The target is restriction endonuclease subunit S from Coriobacteriia, possibly a single domain of it.

Target sequence: MAQFTALSPNENWTEGRADSYYEIGIGKTPPRKEPEWFSDVKADNHVWLSIKDMGEAGTYSLDSSEYLTDAAVNGKNVRRVPAGSVLLSFKLTVGRVKIAGCNMTTNEAIACFASDDKRKLAYAYPYLRSFDYGKLGSTSSIATAVNSKTVKAMPFAMPDDLELSEFYLSTKPIYEQLLATAKESRFLAQLRDVLLPKLMSGEIDVSKVDLTQLNSHLA

Starting nanobody, numbered sequentially along the chain: QVQLQESGGGLVQAGGSLRLSCTTSGFTISGYILSWFRQAPGEEREFVGAISTDGDSTYYADSVKGRFTISRDNAKNTFYLQMNSLKTEDTAVYYCAAHRVILGRRIGPGYWGQGTQVTVSS

This is the structural model for those sequences.
Amino acid sequence: MAQFTALSPNENWTEGRADSYYEIGIGKTPPRKEPEWFSDVKADNHVWLSIKDMGEAGTYSLDSSEYLTDAAVNGKNVRRVPAGSVLLSFKLTVGRVKIAGCNMTTNEAIACFASDDKRKLAYAYPYLRSFDYGKLGSTSSIATAVNSKTVKAMPFAMPDDLELSEFYLSTKPIYEQLLATAKESRFLAQLRDVLLPKLMSGEIDVSKVDLTQLNSHLA
Amino acid sequence: QVQLQESGGGLVQAGGSLRLSCTTSGFTISGYILSWFRQAPGEEREFVGAISTDGDSTYYADSVKGRFTISRDNAKNTFYLQMNSLKTEDTAVYYCAAHRVILGRRIGPGYWGQGTQVTVSS
Repeated sequence: MAQFTALSPNENWTEGRADSYYEIGIGKTPPRKEPEWFSDVKADNHVWLSIKDMGEAGTYSLDSSEYLTDAAVNGKNVRRVPAGSVLLSFKLTVGRVKIAGCNMTTNEAIACFASDDKRKLAYAYPYLRSFDYGKLGSTSSIATAVNSKTVKAMPFAMPDDLELSEFYLSTKPIYEQLLATAKESRFLAQLRDVLLPKLMSGEIDVSKVDLTQLNSHLA
Repeated sequence: QVQLQESGGGLVQAGGSLRLSCTTSGFTISGYILSWFRQAPGEEREFVGAISTDGDSTYYADSVKGRFTISRDNAKNTFYLQMNSLKTEDTAVYYCAAHRVILGRRIGPGYWGQGTQVTVSS
């Protein structure tokens, strides 16, 4: 955020619709009455992000409470979200912003900002977090005016090429550290859940494992 | 039927190296946390190390940190324990294990290998 707030708009910046700078689309919910589209097992299936999942702290989304099968993604035309894409909630709870930490899918309440230009992705995250979403609705509509058309058309100010490149270079190590830390924290929590029952049952020797370090994601 | 089978155990001199393999059948290792444990004679089974589902994170017991490396090859349904700078205290039966990650944070039933003997002579 500090690097983003240091940016100074100038005559070389452009402004336009968000969809002139990013490929923007929404996800989909397959029919819930047909259980073949959903799974509770990640390994063979796709992360399927909800607004509730986006409510977790941190910059990156790495997982979800539900998954979609390959059949659902292919057969129900669910949009694929490339890793690094910036995600915005725009229905029910407007303004949650996350970066996809892996390839994934989302429901229809989440917009995906994708680009082949990693500099634009680095810029989109703080821009979307700082945006006043109250300005996207009509003056006569309080909480429900934002839709996918409104998101695609949202005002977007893009730095000139030099300033965007400088922003990217200065923020890249921060994003890399945030992703690595998020992945490590998730792994250590999972490993604790593997090891703790074995320690409590006496199946493994407690003197060889420091469970305090496995819970060190508080930092 | 799910099976994990260790291989590559044997006798090695102190200071030497050995690479263990764990080959799985009946499931794919995608989505599993993969781990190694060991048990010396007369001792409880102890944790050696683990690798995350995507392979990006590892964690090792202090006694082996810096000497042992875990890796995975999802395409071959196999994961490995590279053991360097071996000590006589590393003598044990080594077991591989796999635990499925369910719902991103829940851990499913674990599966164990049969064990392979590693003996480090002075």

All structures and outcomes here are computed predictions, with no experimental check.

## Variant 1

What does H99→D, in the binder's CDR3, do to predicted affinity?

Predicted affinity is higher, and this variant becomes the running best. Like histidine, aspartate rests against target V194, but it adds a salt bridge to target K198. That charge pairing probably explains the gain.

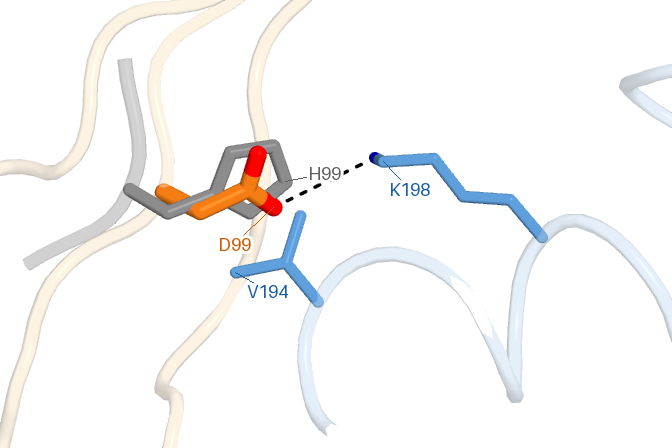
H99→D beside target V194 and K198, with the old side chain gray, the new one orange and target residues blue. Throughout, dashed lines are the polar contacts of just the one model drawn; the text counts only contacts that most of the models share.

## Variant 2

How does S57→N + D99→F + I102→F, spanning CDR2 and CDR3, fare?

It scores below the running best. Binder N57 keeps target F187 and adds E184, while binder F102 trades a faint contact with target D40 for V41. Binder F99 still meets target V194 and K198 but cannot form the salt bridge, a plausible cost that is not isolated here.

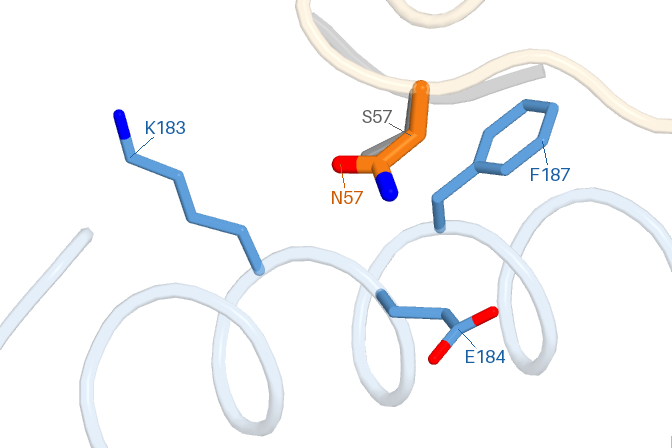
S57→N near target K183, E184 and F187.

## Variant 3

What follows from stiffening CDR3 with G104→P?

Predicted affinity is about the same, so glycine stays. Its backbone hydrogen bonds to target Y67 and Q190 give way to a proline contact with target D63. Nearby, the loop loses a backbone bond to target D40 and gains one to K42, so the changes may cancel.

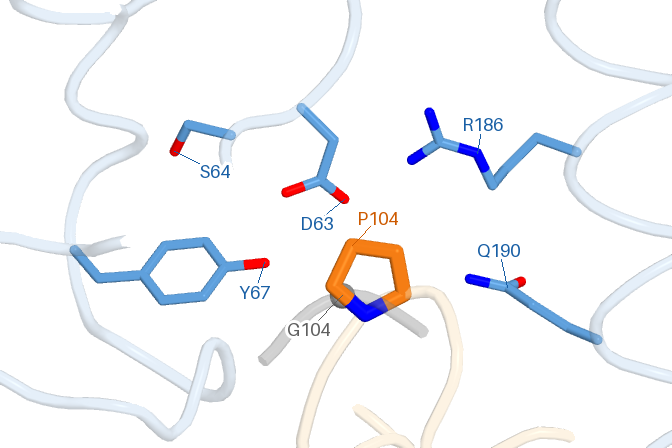
G104→P among target D63, S64, Y67 and Q190.

## Variant 4

Where does S30→Y + D99→F + G104→E, in CDR1 and CDR3, come out?

It comes out behind in the prediction. Binder Y30 loses serine's hydrogen bond to target D44, binder F99 gives up the salt bridge to target K198, and binder E104 puts a negative charge beside target D63. Any of these could contribute.

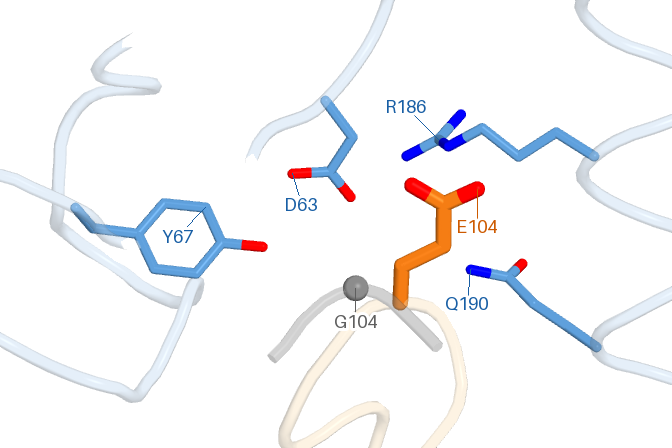
G104→E near target D63, Y67, R186 and Q190.

## Variant 5

What happens with G31→V + I33→Y + S57→R, in CDR1 and CDR2?

This is a far poorer predicted binder. The original residues lie by target A43, Q190 and V194, and F187, respectively. Larger side chains may crowd these sites, but the variant cannot be placed reliably, so its contacts offer no explanation.

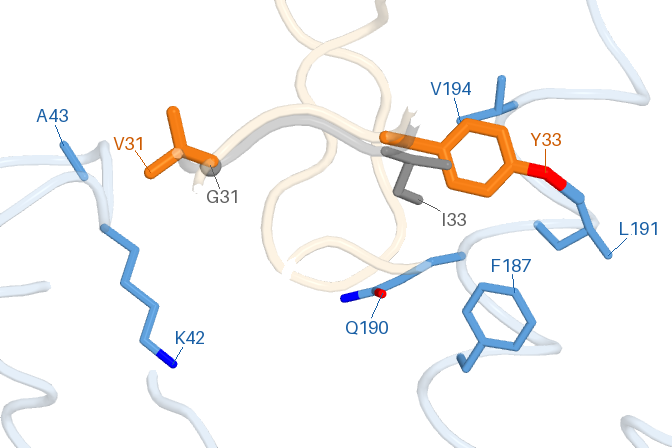
I33→Y + G31→V with target A43, F187, Q190 and V194.

## Variant 6

How does S30→I + L103→K + R105→W, in CDR1 and CDR3, compare?

It scores about level with the running best and is not kept. Binder I30 replaces a hydrogen bond to target D44 with packing against A43 and D44. Binder K103 exchanges a backbone bond to target D40 for a salt bridge, and binder position 105 stays marginal. The trades seem to balance.

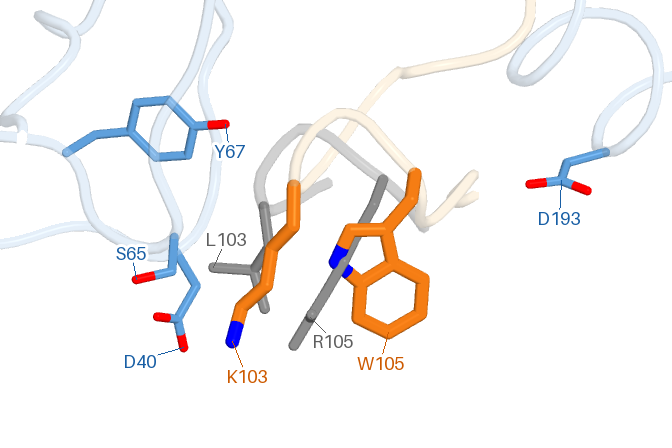
L103→K + R105→W near target D40, Y67 and D193.

## Variant 7

Does adding a charge to CDR3 with I102→E matter?

Predicted affinity hardly moves, and isoleucine stays. Both side chains only graze target D40, probably too lightly for the charge to count.

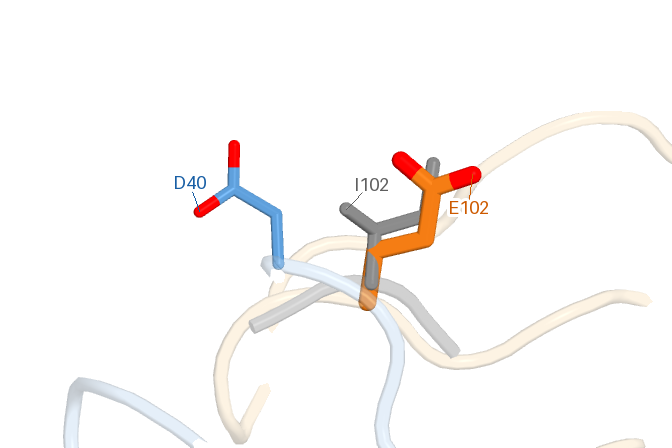
I102→E beside target D40.

## Variant 8

What does a polar side chain in CDR3, G104→Q, bring?

The variant is predicted to bind about as tightly and is set aside. Glutamine keeps the backbone bond to target Q190 and touches S64, perhaps offsetting the lost bond to target Y67.

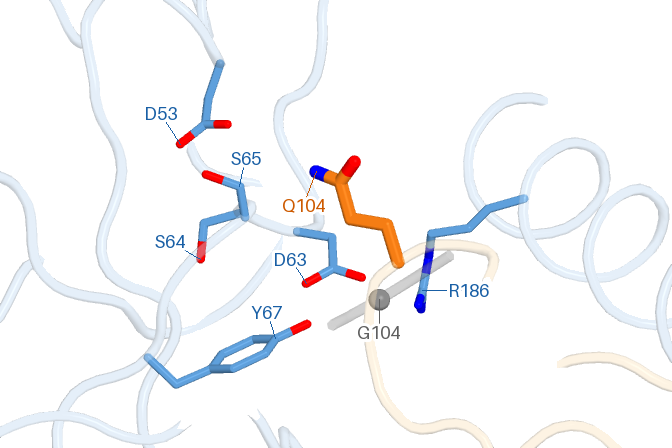
G104→Q among target D63, S64, S65 and Y67.

## Variant 9

How does G31→N + L103→G + I107→F, in CDR1 and CDR3, score?

It scores above the running best, and all three mutations carry forward. Binder N31 sits more closely against target A43. Binder F107 covers target Q190 as well as D193 and V194, as a broad ring can on a helix face.

Binder G103 gives up its hold on target D40, but its neighbours gain backbone bonds to target K42 and D63, suggesting that glycine lets the loop resettle. No single mutation can take the credit.

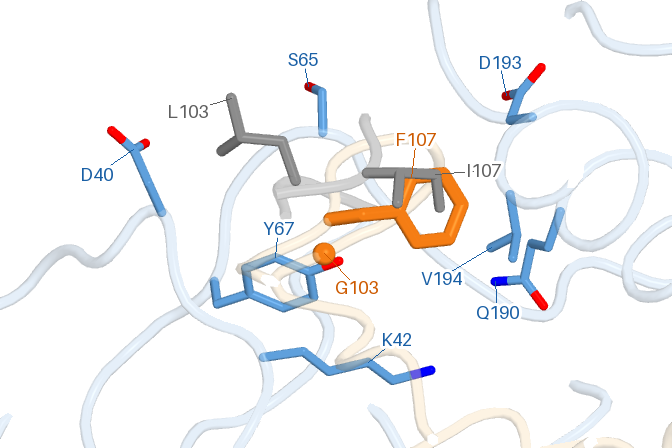
I107→F + L103→G with target D40, K42, Q190, D193 and V194.

## Variant 10

What is the effect of D99→F + R105→P + F107→L, all in CDR3?

Predicted affinity is far lower. In the running best, binder D99 and R105 form salt bridges with target K198 and D193, and both vanish. The smaller binder L107 also loses target D193. Stripping charge pairs from this helix is a likely cause, though proline may also strain the loop.

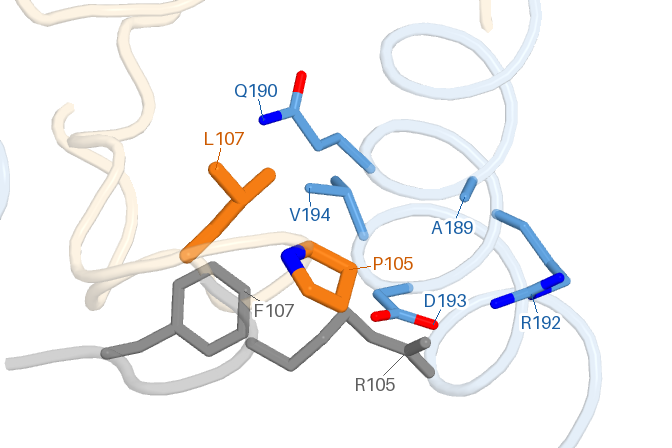
R105→P + F107→L near target A189, Q190, D193 and V194.

## Variant 11

What about D99→L + R105→Y + F107→Y at the same positions?

This variant is predicted to bind more weakly than the running best. Binder Y107 preserves the ring's contacts, and binder Y105 finds hydrogen bonds to target E56 and R186. These apparently fail to repay the lost salt bridges and a lost backbone bond between binder R45 and target D205.

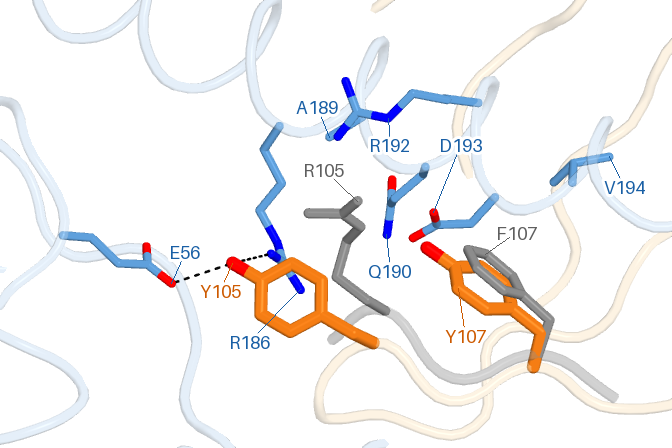
R105→Y + F107→Y with target E56, R186, Q190 and D193.

## Variant 12

How does a bulky ring in CDR3, G104→Y, fare?

It comes out roughly even in the prediction and is not adopted. Tyrosine lies against target S64 and S65 and hydrogen-bonds to E56, but backbone bonds to target D63 and Q190 disappear, apparently an equal exchange.

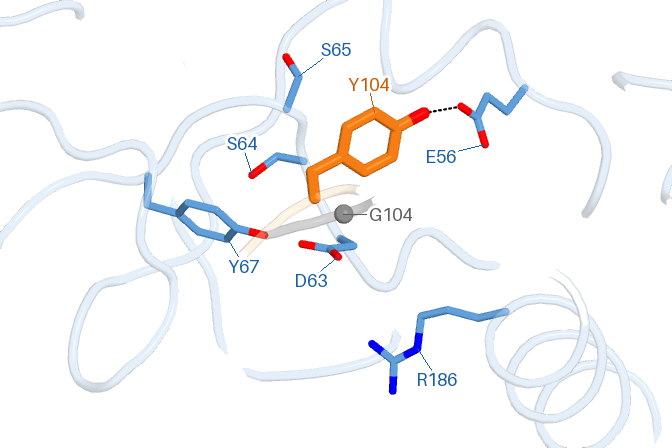
G104→Y near target E56, S64, S65 and Y67.

## Variant 13

What comes of I33→W + Y59→W + D99→E, one mutation in each CDR?

It scores far below the running best. Binder Y59 had nestled among target F187, L188, L191 and L214, with binder I33 against target Q190. Tryptophans may be too large here, and glutamate keeps the charge at 99 but lengthens its reach. With no dependable binding geometry, the cause stays uncertain.

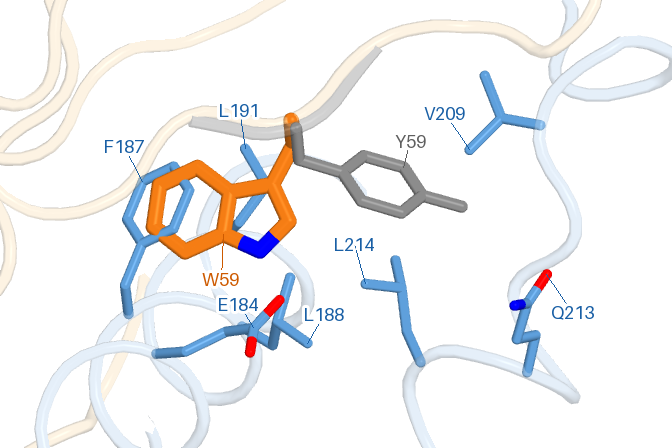
Y59→W, laid onto the earlier design's pose, among target F187, L188, L191 and L214.

## Variant 14

Where does V101→Y + G104→P + G110→N, all in CDR3, land?

It comes out ahead in the prediction and becomes the running best. Where valine only brushed target Q190, binder Y101 contacts target K42, D63 and Q190 and hydrogen-bonds to D63. Binder P104 swaps backbone bonds for contact with target S64 and S65, while binder N110 just reaches target K198. Tyrosine looks the likeliest contributor, since proline alone was neutral earlier, but this variant does not isolate it.

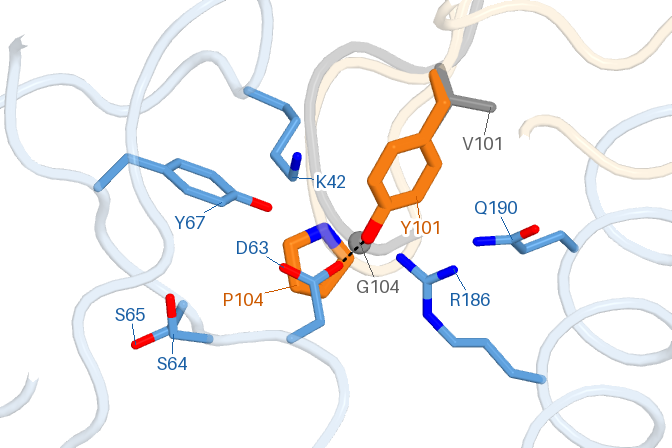
G104→P + V101→Y with target K42, D63, S64, S65 and Q190.

## Variant 15

What does Y101→Q do in that same loop?

It makes a poorer predicted binder, so tyrosine stays. Glutamine retains the contact with target K42 and the hydrogen bond to D63, but no longer lies snugly against target D63 and Q190. The ring's surface therefore seems to matter beyond the hydrogen bond.

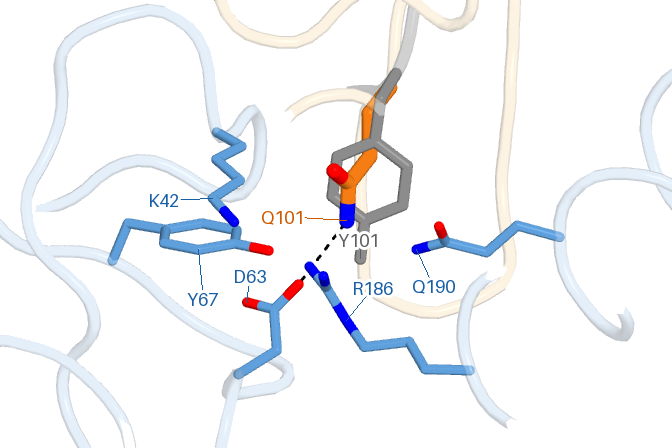
Y101→Q near target K42, D63 and Q190.

## Variant 16

How does the CDR3 combination D99→F + R100→L + P104→G compare?

Predicted affinity is lower. Binder L100 loses faint contacts with target V41 and A43, and binder G104 leaves target S64 and S65. Binder F99 again forfeits the salt bridge to target K198, the leading suspect given the earlier variants.

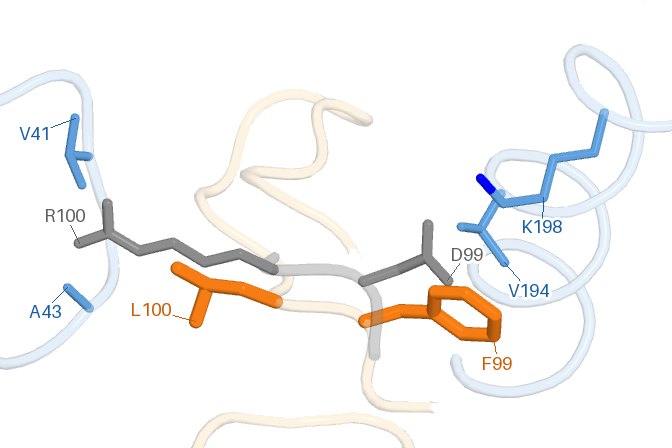
D99→F + R100→L with target V41, A43, V194 and K198.

## Variant 17

What results from I51→D + S52→T + R100→K, in CDR2 and CDR3?

The variant is predicted to bind far more weakly. Binder positions 51 and 52 meet target F187 much as before, binder K100 makes no lasting contact, and binder N31 loses its hydrogen bond to target A43. These changes hardly explain so large a drop. Isoleucine at 51 usually faces a nanobody's core, so aspartate may disturb the fold.

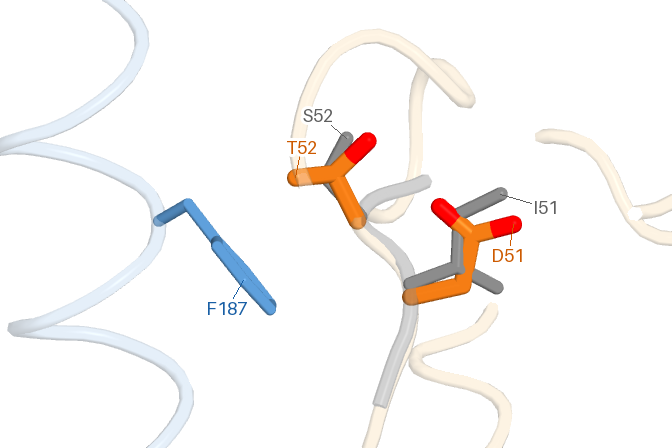
S52→T + I51→D beside target F187.

## The overall best

Variant 14 is the overall best, carrying G31→N + H99→D + V101→Y + L103→G + G104→P + I107→F + G110→N. Its predicted affinity is far higher than the starting design's, and its interface is modelled with confidence.

Final sequence: QVQLQESGGGLVQAGGSLRLSCTTSGFTISNYILSWFRQAPGEEREFVGAISTDGDSTYYADSVKGRFTISRDNAKNTFYLQMNSLKTEDTAVYYCAADRYIGPRRFGPNYWGQGTQVTVSS

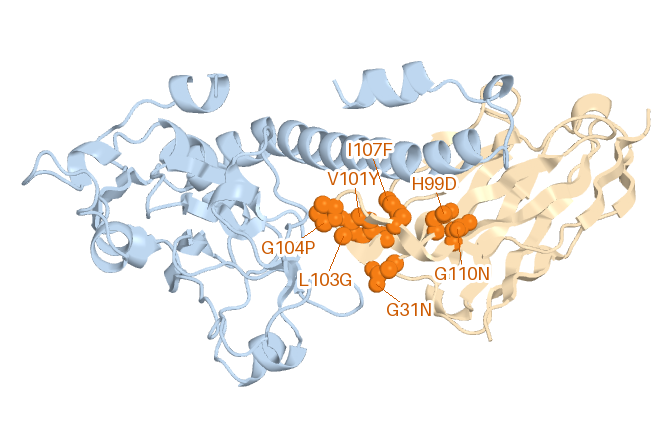
The final complex, with the target pale blue, the binder pale orange and side chains that differ from the start as orange spheres.

## What this target wants

The predictions favor hydrophobic cover along the target helix from F187 to L195, supplied by binder I33, F37, F47, A50, Y59 and F107. Charge pairs border it: binder D99 with target K198, binder R105 with target D193, binder D56 with target K183, and binder E43 and E46 with target K208. Several of these positions were never varied, so their roles rest on modelled contacts alone.

Single mutations best support aspartate at binder 99 and tyrosine at binder 101. Binder N31, G103 and F107 are favored as a group, while position 104 tolerates glycine, proline, glutamine or tyrosine.

The predictions argue against hydrophobic residues at binder 99, added bulk at 33, 57 and 59, and a charge at 51, although each of these warnings comes from variants with several mutations.